Mutations in a minibinder against a MarR family regulator

The starting design was a helical minibinder of 86 residues that sat with its first two helices against a MarR family DNA-binding transcriptional regulator from Frankiaceae.

The target sequence: MTQEVSATVDRVADRVPQLELGNQLCFALYAASRATTRAYGPELAELGLTYPQYLTMLVLWEASEPLAVGDIGARLHLDSGTLTPLLKRLEDLGLATRSRDRADERRVLIALTGPGRELRARAAEVPLRLFQRYGIDIDTAQKLIRDLTALTESLQAST

The starting binder: MSEAERRRKRRLRVLEALLGLVMKLADVPGLSPETKRAIEESKGYVNPYIKNSDAVDRITDEQYARMKELERILQEAADEAEEAAQ

Modelled complex:
Amino acid sequence: MTQEVSATVDRVADRVPQLELGNQLCFALYAASRATTRAYGPELAELGLTYPQYLTMLVLWEASEPLAVGDIGARLHLDSGTLTPLLKRLEDLGLATRSRDRADERRVLIALTGPGRELRARAAEVPLRLFQRYGIDIDTAQKLIRDLTALTESLQAST
Amino acid sequence: MSEAERRRKRRLRVLEALLGLVMKLADVPGLSPETKRAIEESKGYVNPYIKNSDAVDRITDEQYARMKELERILQEAADEAEEAAQ
């Protein structure tokens, strides 16, 4: 009898566990992405690059020949509206040039300049410092990359 | 630059190279047992530095020589994998 009377005064609002923020995969991805971008800022400032510019340069440094804007966008999961001003800034920095594709004049090709290629050597010093910012070992990082890549591919297959 | 700074810089360059090679080889199929062992040994040099940057100052000359050998082994495997993908 006496135990039934006190329960309602301290009752916490009903919980819906599937709606709690800590249970949301989407929030974990959002928070990690924002934290990663913030961590890269100081490291990339020494290169004179923003985070999106750095990712774009990574794609260009891998390429053995000029890339179409669409190919860069596919690699980065970015549309042309986001890429065009970004590529223009890389050109203004003297790191890349834009030209028409001789095989298809509607396509714009992006090529590294001498300075753009030379920046790669300085950029090669960044990854180890960034791993220190993450504070996770290589096995953990590799598993995370695999899991996130698989998630991305699964979501893209749904569209 | 001091002798200690030059020594530190040389070791950091190799740690960077080992990190990049280990990450590049993570999903390459058909790696030899020698290459797989070299990957694991390389993580043994890189992970302590990731945890604490002072670890680079404790790398001996013998360890440094071994790290350069690992770099050569992994670089050869990475070059072969890249050729096969082309």

On the binder's first helix, L15, E16, L19 and M23 lay along a target surface formed by E125, P127, L128, F131, I138 and Q142. From the second helix, K43, V46 and N47 met the target around I138, while Y49 and I50 reached L128, F131 and Q132. All structures and binding effects here came from computation rather than experiment.

Each variant carried one mutation and was compared with its parent, the best design up to that point.

1. Following the mutation of E to N at position 16, the binder was predicted to hold the target more tightly. Both side chains touched target E125 and L128 and hydrogen-bonded to the L128 backbone, so the gain may have come from removing a negative charge beside E125. Binder Y49 lost contact with target Q132 along the way. This variant became the parent.

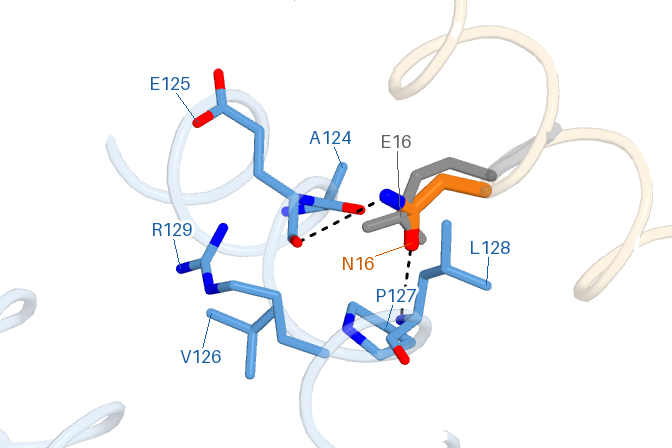
E to N at position 16, with the old side chain in gray, the new one in orange and target residues, including E125 and L128, in blue. Dashes in these pictures mark polar contacts in a single prediction; the text follows the consensus of the predictions, so the two can differ.

2. The variant with L to W at position 19 was a far worse binder than the parent in the prediction. Tryptophan met the same target residues, P127, L128, F131 and I138, but binder L15 lost L128 and N16 lost its hydrogen bond. The large ring probably pushed its neighbours out of place.

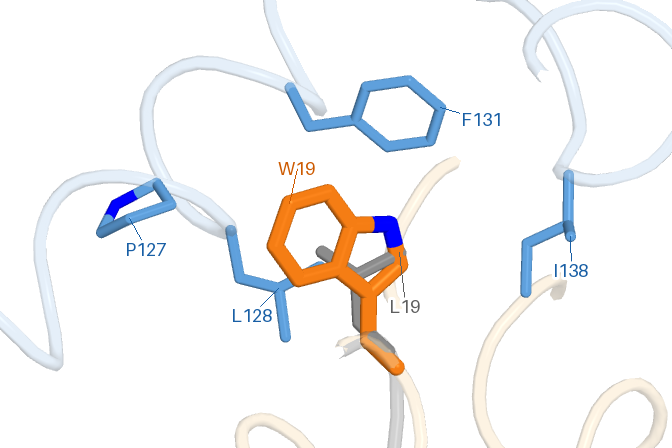
L to W at position 19, among target P127, L128, F131 and I138.

3. Next came L to F at position 15: a large predicted regression. Leucine had rested on target L128, whereas phenylalanine found no lasting contact. Binder N16 also lost its hydrogen bond and L19 lost target P127, suggesting that the ring unsettled this stretch of the first helix.

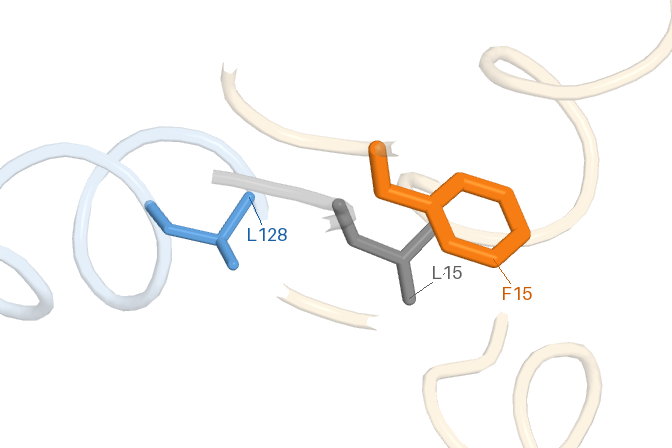
L to F at position 15, with target L128.

4. With L changed to K at position 19, the binder was expected to bind far less tightly. Lysine still reached target P127, L128 and F131, but no longer I138. Placing a charge against this hydrophobic patch was the likely cost.

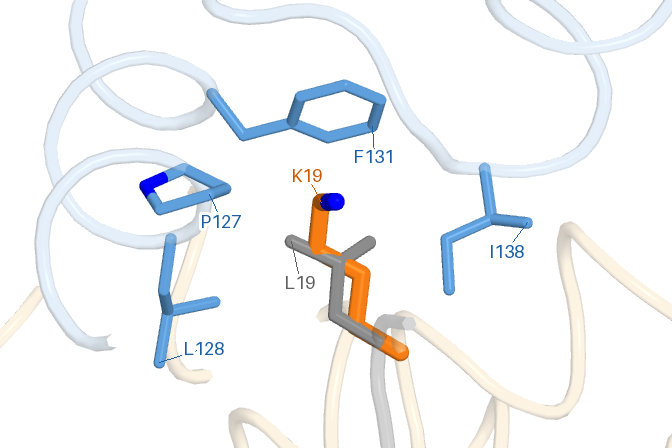
L to K at position 19, among target P127, L128, F131 and I138.

5. On the second helix, Y to E at position 49 gave about as good a predicted binder as the parent. Glutamate kept the contact with target L128 and added hydrogen bonds to Q132. Elsewhere, binder D27 lost a salt bridge to target R146 and N16 stopped packing against L128, perhaps offsetting the gain. The parent kept Y49.

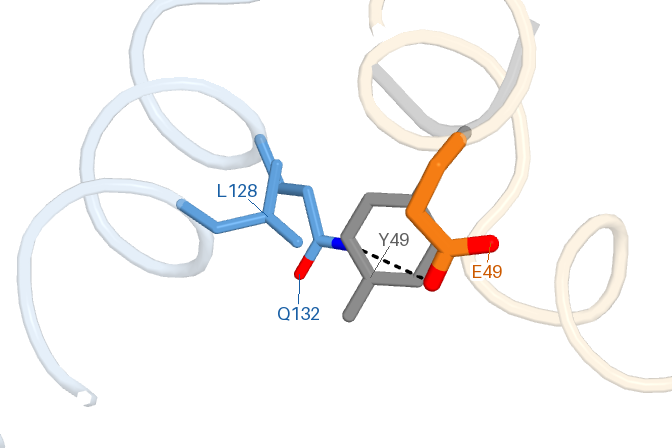
Y to E at position 49, with target L128 and Q132.

6. For N to M at position 16, the computed result was a step back. Methionine touched target A124 as well as E125 and L128, but the hydrogen bond to the L128 backbone disappeared, and binder L15 and L19 lost some packing. The extra reach apparently could not replace that polar link.

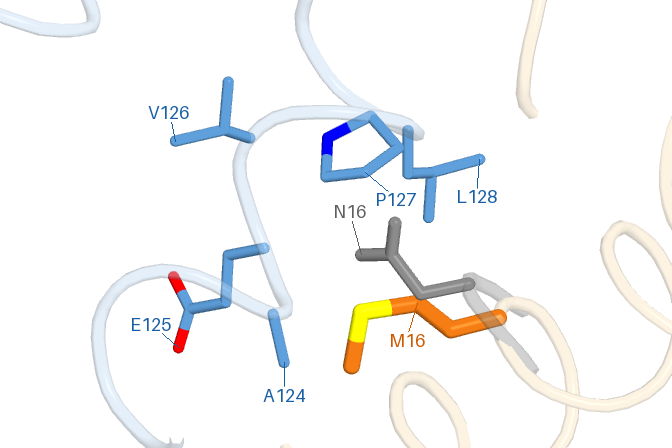
N to M at position 16, along target residues A124 to L128.

7. After M to F at position 23, the binder was predicted to bind about as tightly as the parent. The ring kept target F131 and Q142 and added I138 and I145, while binder A26 lost Q142 and D27 lost its salt bridge. This looked like an even trade, and M23 stayed.

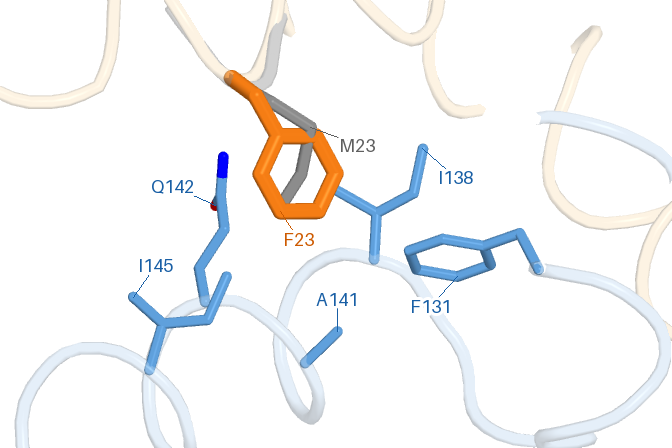
M to F at position 23, with target F131, I138, Q142 and I145.

8. The variant with N to Y at position 16 was modelled as a much poorer binder. Tyrosine lay against target E125 and L128 without bonding to the backbone. As with methionine, binder L15 lost L128 and L19 lost P127, so bulk may have compounded the missing bond.

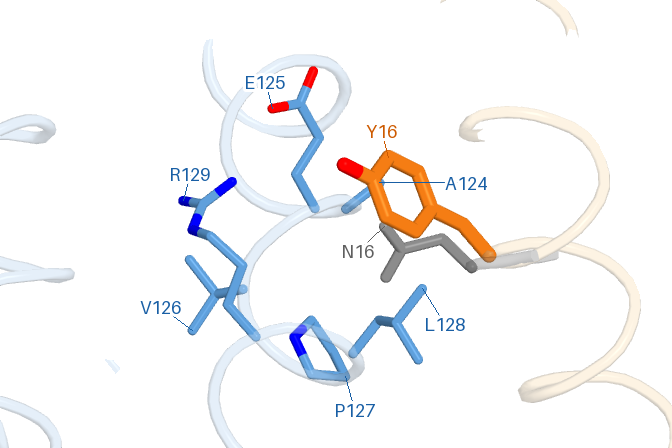
N to Y at position 16, along target residues A124 to R129.

9. Then N to V at position 47: a steep drop in predicted binding. Asparagine had sat against target D137 and I138, where a loop entered a helix, and hydrogen-bonded to the I138 backbone. Valine only grazed I138, and its side chain could form no such bond, which probably explained the loss.

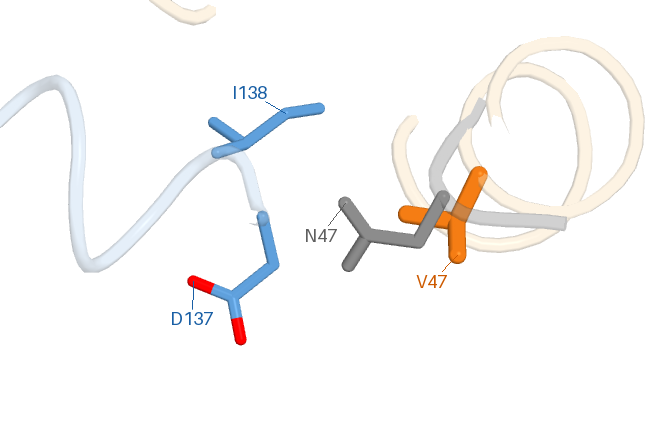
N to V at position 47, with target D137 and I138.

10. Following V to H at position 22, the modelled binding was weaker. Valine had taken part in a backbone hydrogen bond with target Q142, whereas histidine leaned on I138 instead. The larger side chain may have shifted the first helix enough to break that bond.

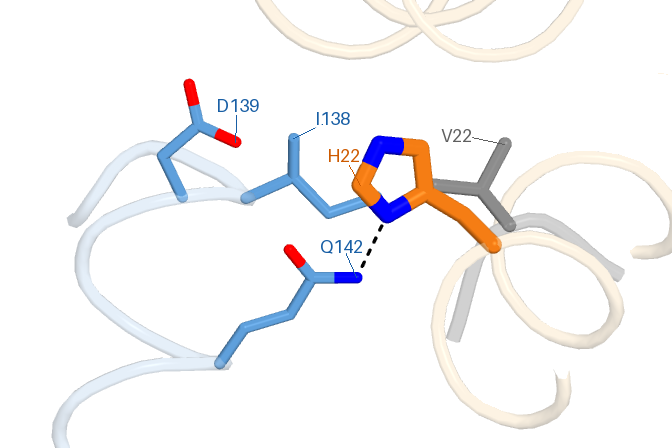
V to H at position 22, with target I138, D139 and Q142.

11. In a binder loop, N to Y at position 52 made a far worse predicted binder than the parent. Asparagine had only brushed target Q132, yet the tyrosine variant could not be placed reliably on the target. The contacts did not explain so large an effect.

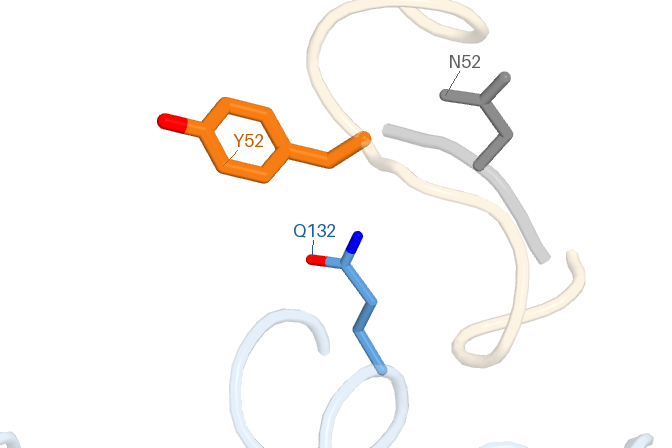
N to Y at position 52, with the variant overlaid on the parent's pose near target Q132.

12. For M to V at position 23, the prediction was a major regression. Methionine had packed against target F131 and Q142, while valine lost F131 and scarcely reached Q142 or I145. Since phenylalanine had been tolerated, this position seemed to need a side chain long enough to span the gap.

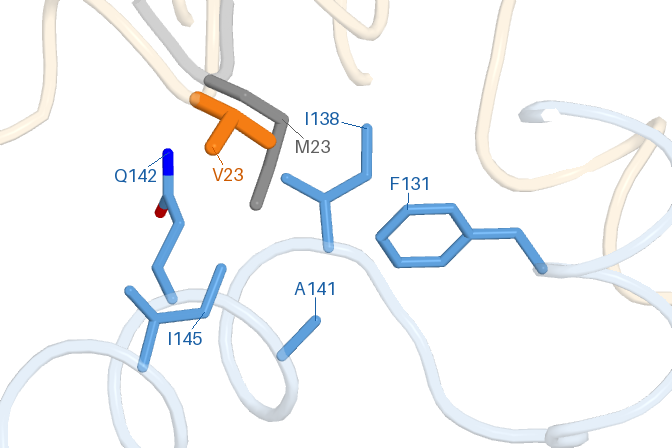
M to V at position 23, with target F131, I138, Q142 and I145.

13. After Y to V at position 49, the binder was expected to bind more tightly. Valine kept the packing against target L128 and gained a backbone hydrogen bond with Q132. Glutamate had gained that bond too, without benefit, so a compact nonpolar side chain may simply have fitted better beside L128. This variant, carrying N16 and V49, became the parent.

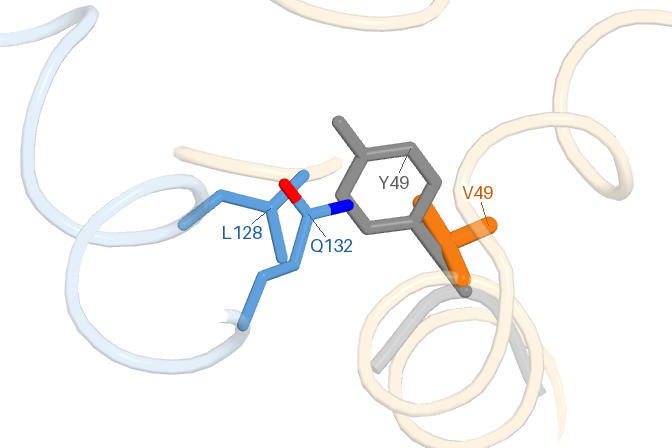
Y to V at position 49, with target L128 and Q132.

14. The variant with L to I at position 15 was computed to be a worse binder than this new parent. Both isomers touched target L128, and the contacts showed no cause. Isoleucine's branch near the backbone may have suited the helix less well.

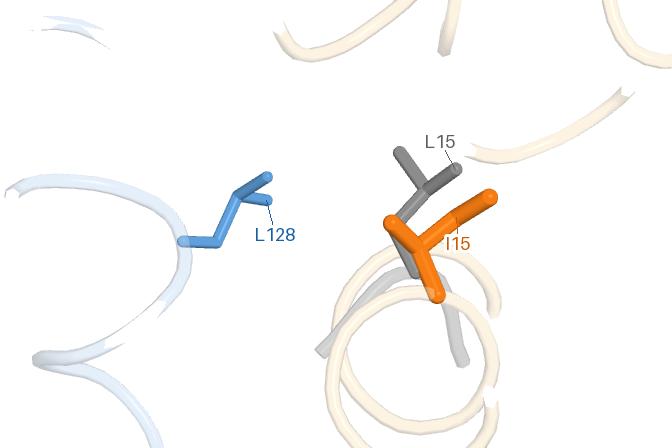
L to I at position 15, with target L128.

15. On the fourth helix came E to A at position 83: essentially no predicted change. Neither residue made sustained contact with the target, so the charge presumably mattered little. The mutation was not kept.

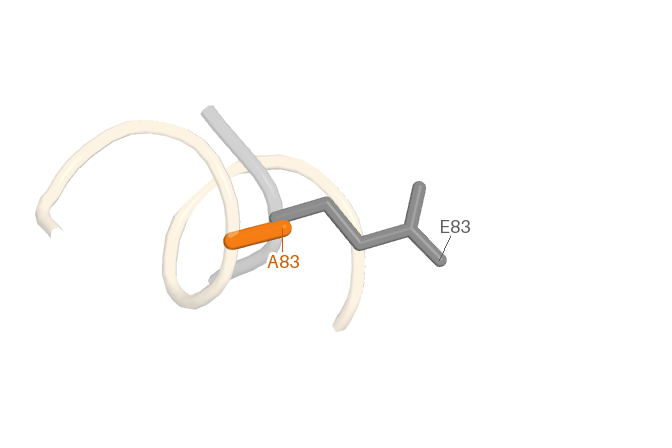
E to A at position 83, with no target residue near enough to show.

16. Following L to F at position 15, now alongside V49, the predicted binding was far weaker. Phenylalanine again lost target L128, binder N16 lost E125 and its hydrogen bond, and L19 lost P127. The change on the second helix had apparently made no room for a ring here.

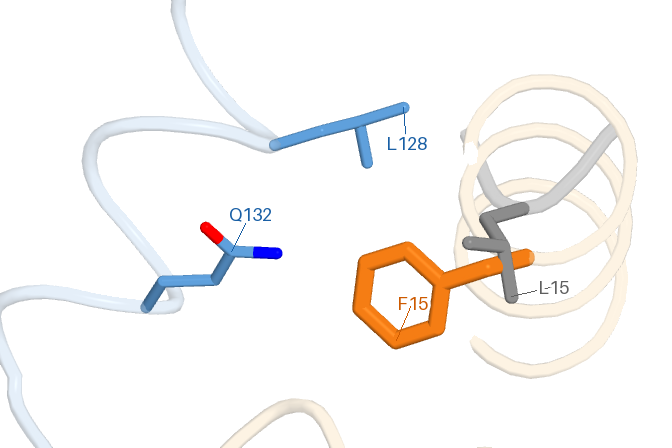
L to F at position 15, with target L128 and Q132.

17. The variant with K to Q at position 68 was predicted to be about as good a binder as the parent. Neither side chain at this fourth-helix position engaged the target steadily, and the parent kept K68.

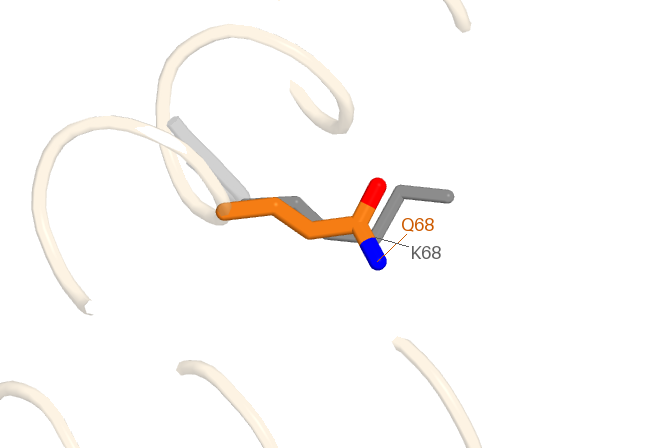
K to Q at position 68, with no target residue close enough to appear.

The best design overall carried E to N at position 16 and Y to V at position 49. It was predicted to bind far better than the starting design, with a confidently modelled interface.

Its sequence: MSEAERRRKRRLRVLNALLGLVMKLADVPGLSPETKRAIEESKGYVNPVIKNSDAVDRITDEQYARMKELERILQEAADEAEEAAQ

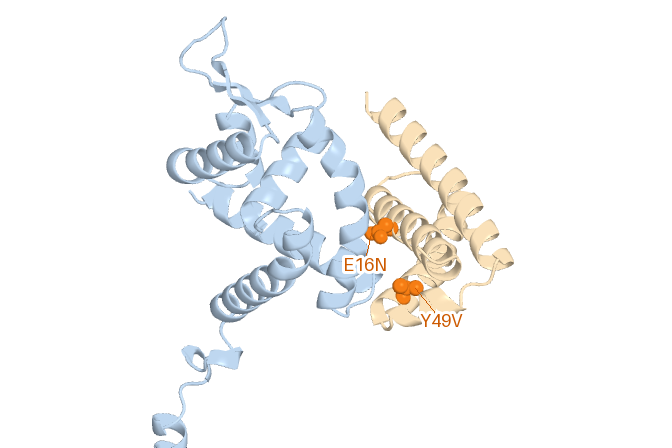
The final complex, with the target in pale blue, the binder in pale orange and the changed side chains, N16 and V49, as orange spheres.

What, then, did this target want? The predictions favored hydrophobic cover over target P127, L128, F131 and I138, supplied by leucines at binder positions 15 and 19, methionine or phenylalanine at 23, and a compact valine at 49. Around that core, they favored asparagines at 16 and 47, bonded to the target backbone at L128 and I138, and valine over histidine at 22. Binder A26, V46 and I50 added packing, and K43 paired with target D139, though none of these was varied.

The predictions argued against large rings at 15, 16, 19 or 52, isoleucine at 15, a positive charge at 19, a short side chain at 23, and giving up either asparagine's hydrogen bond.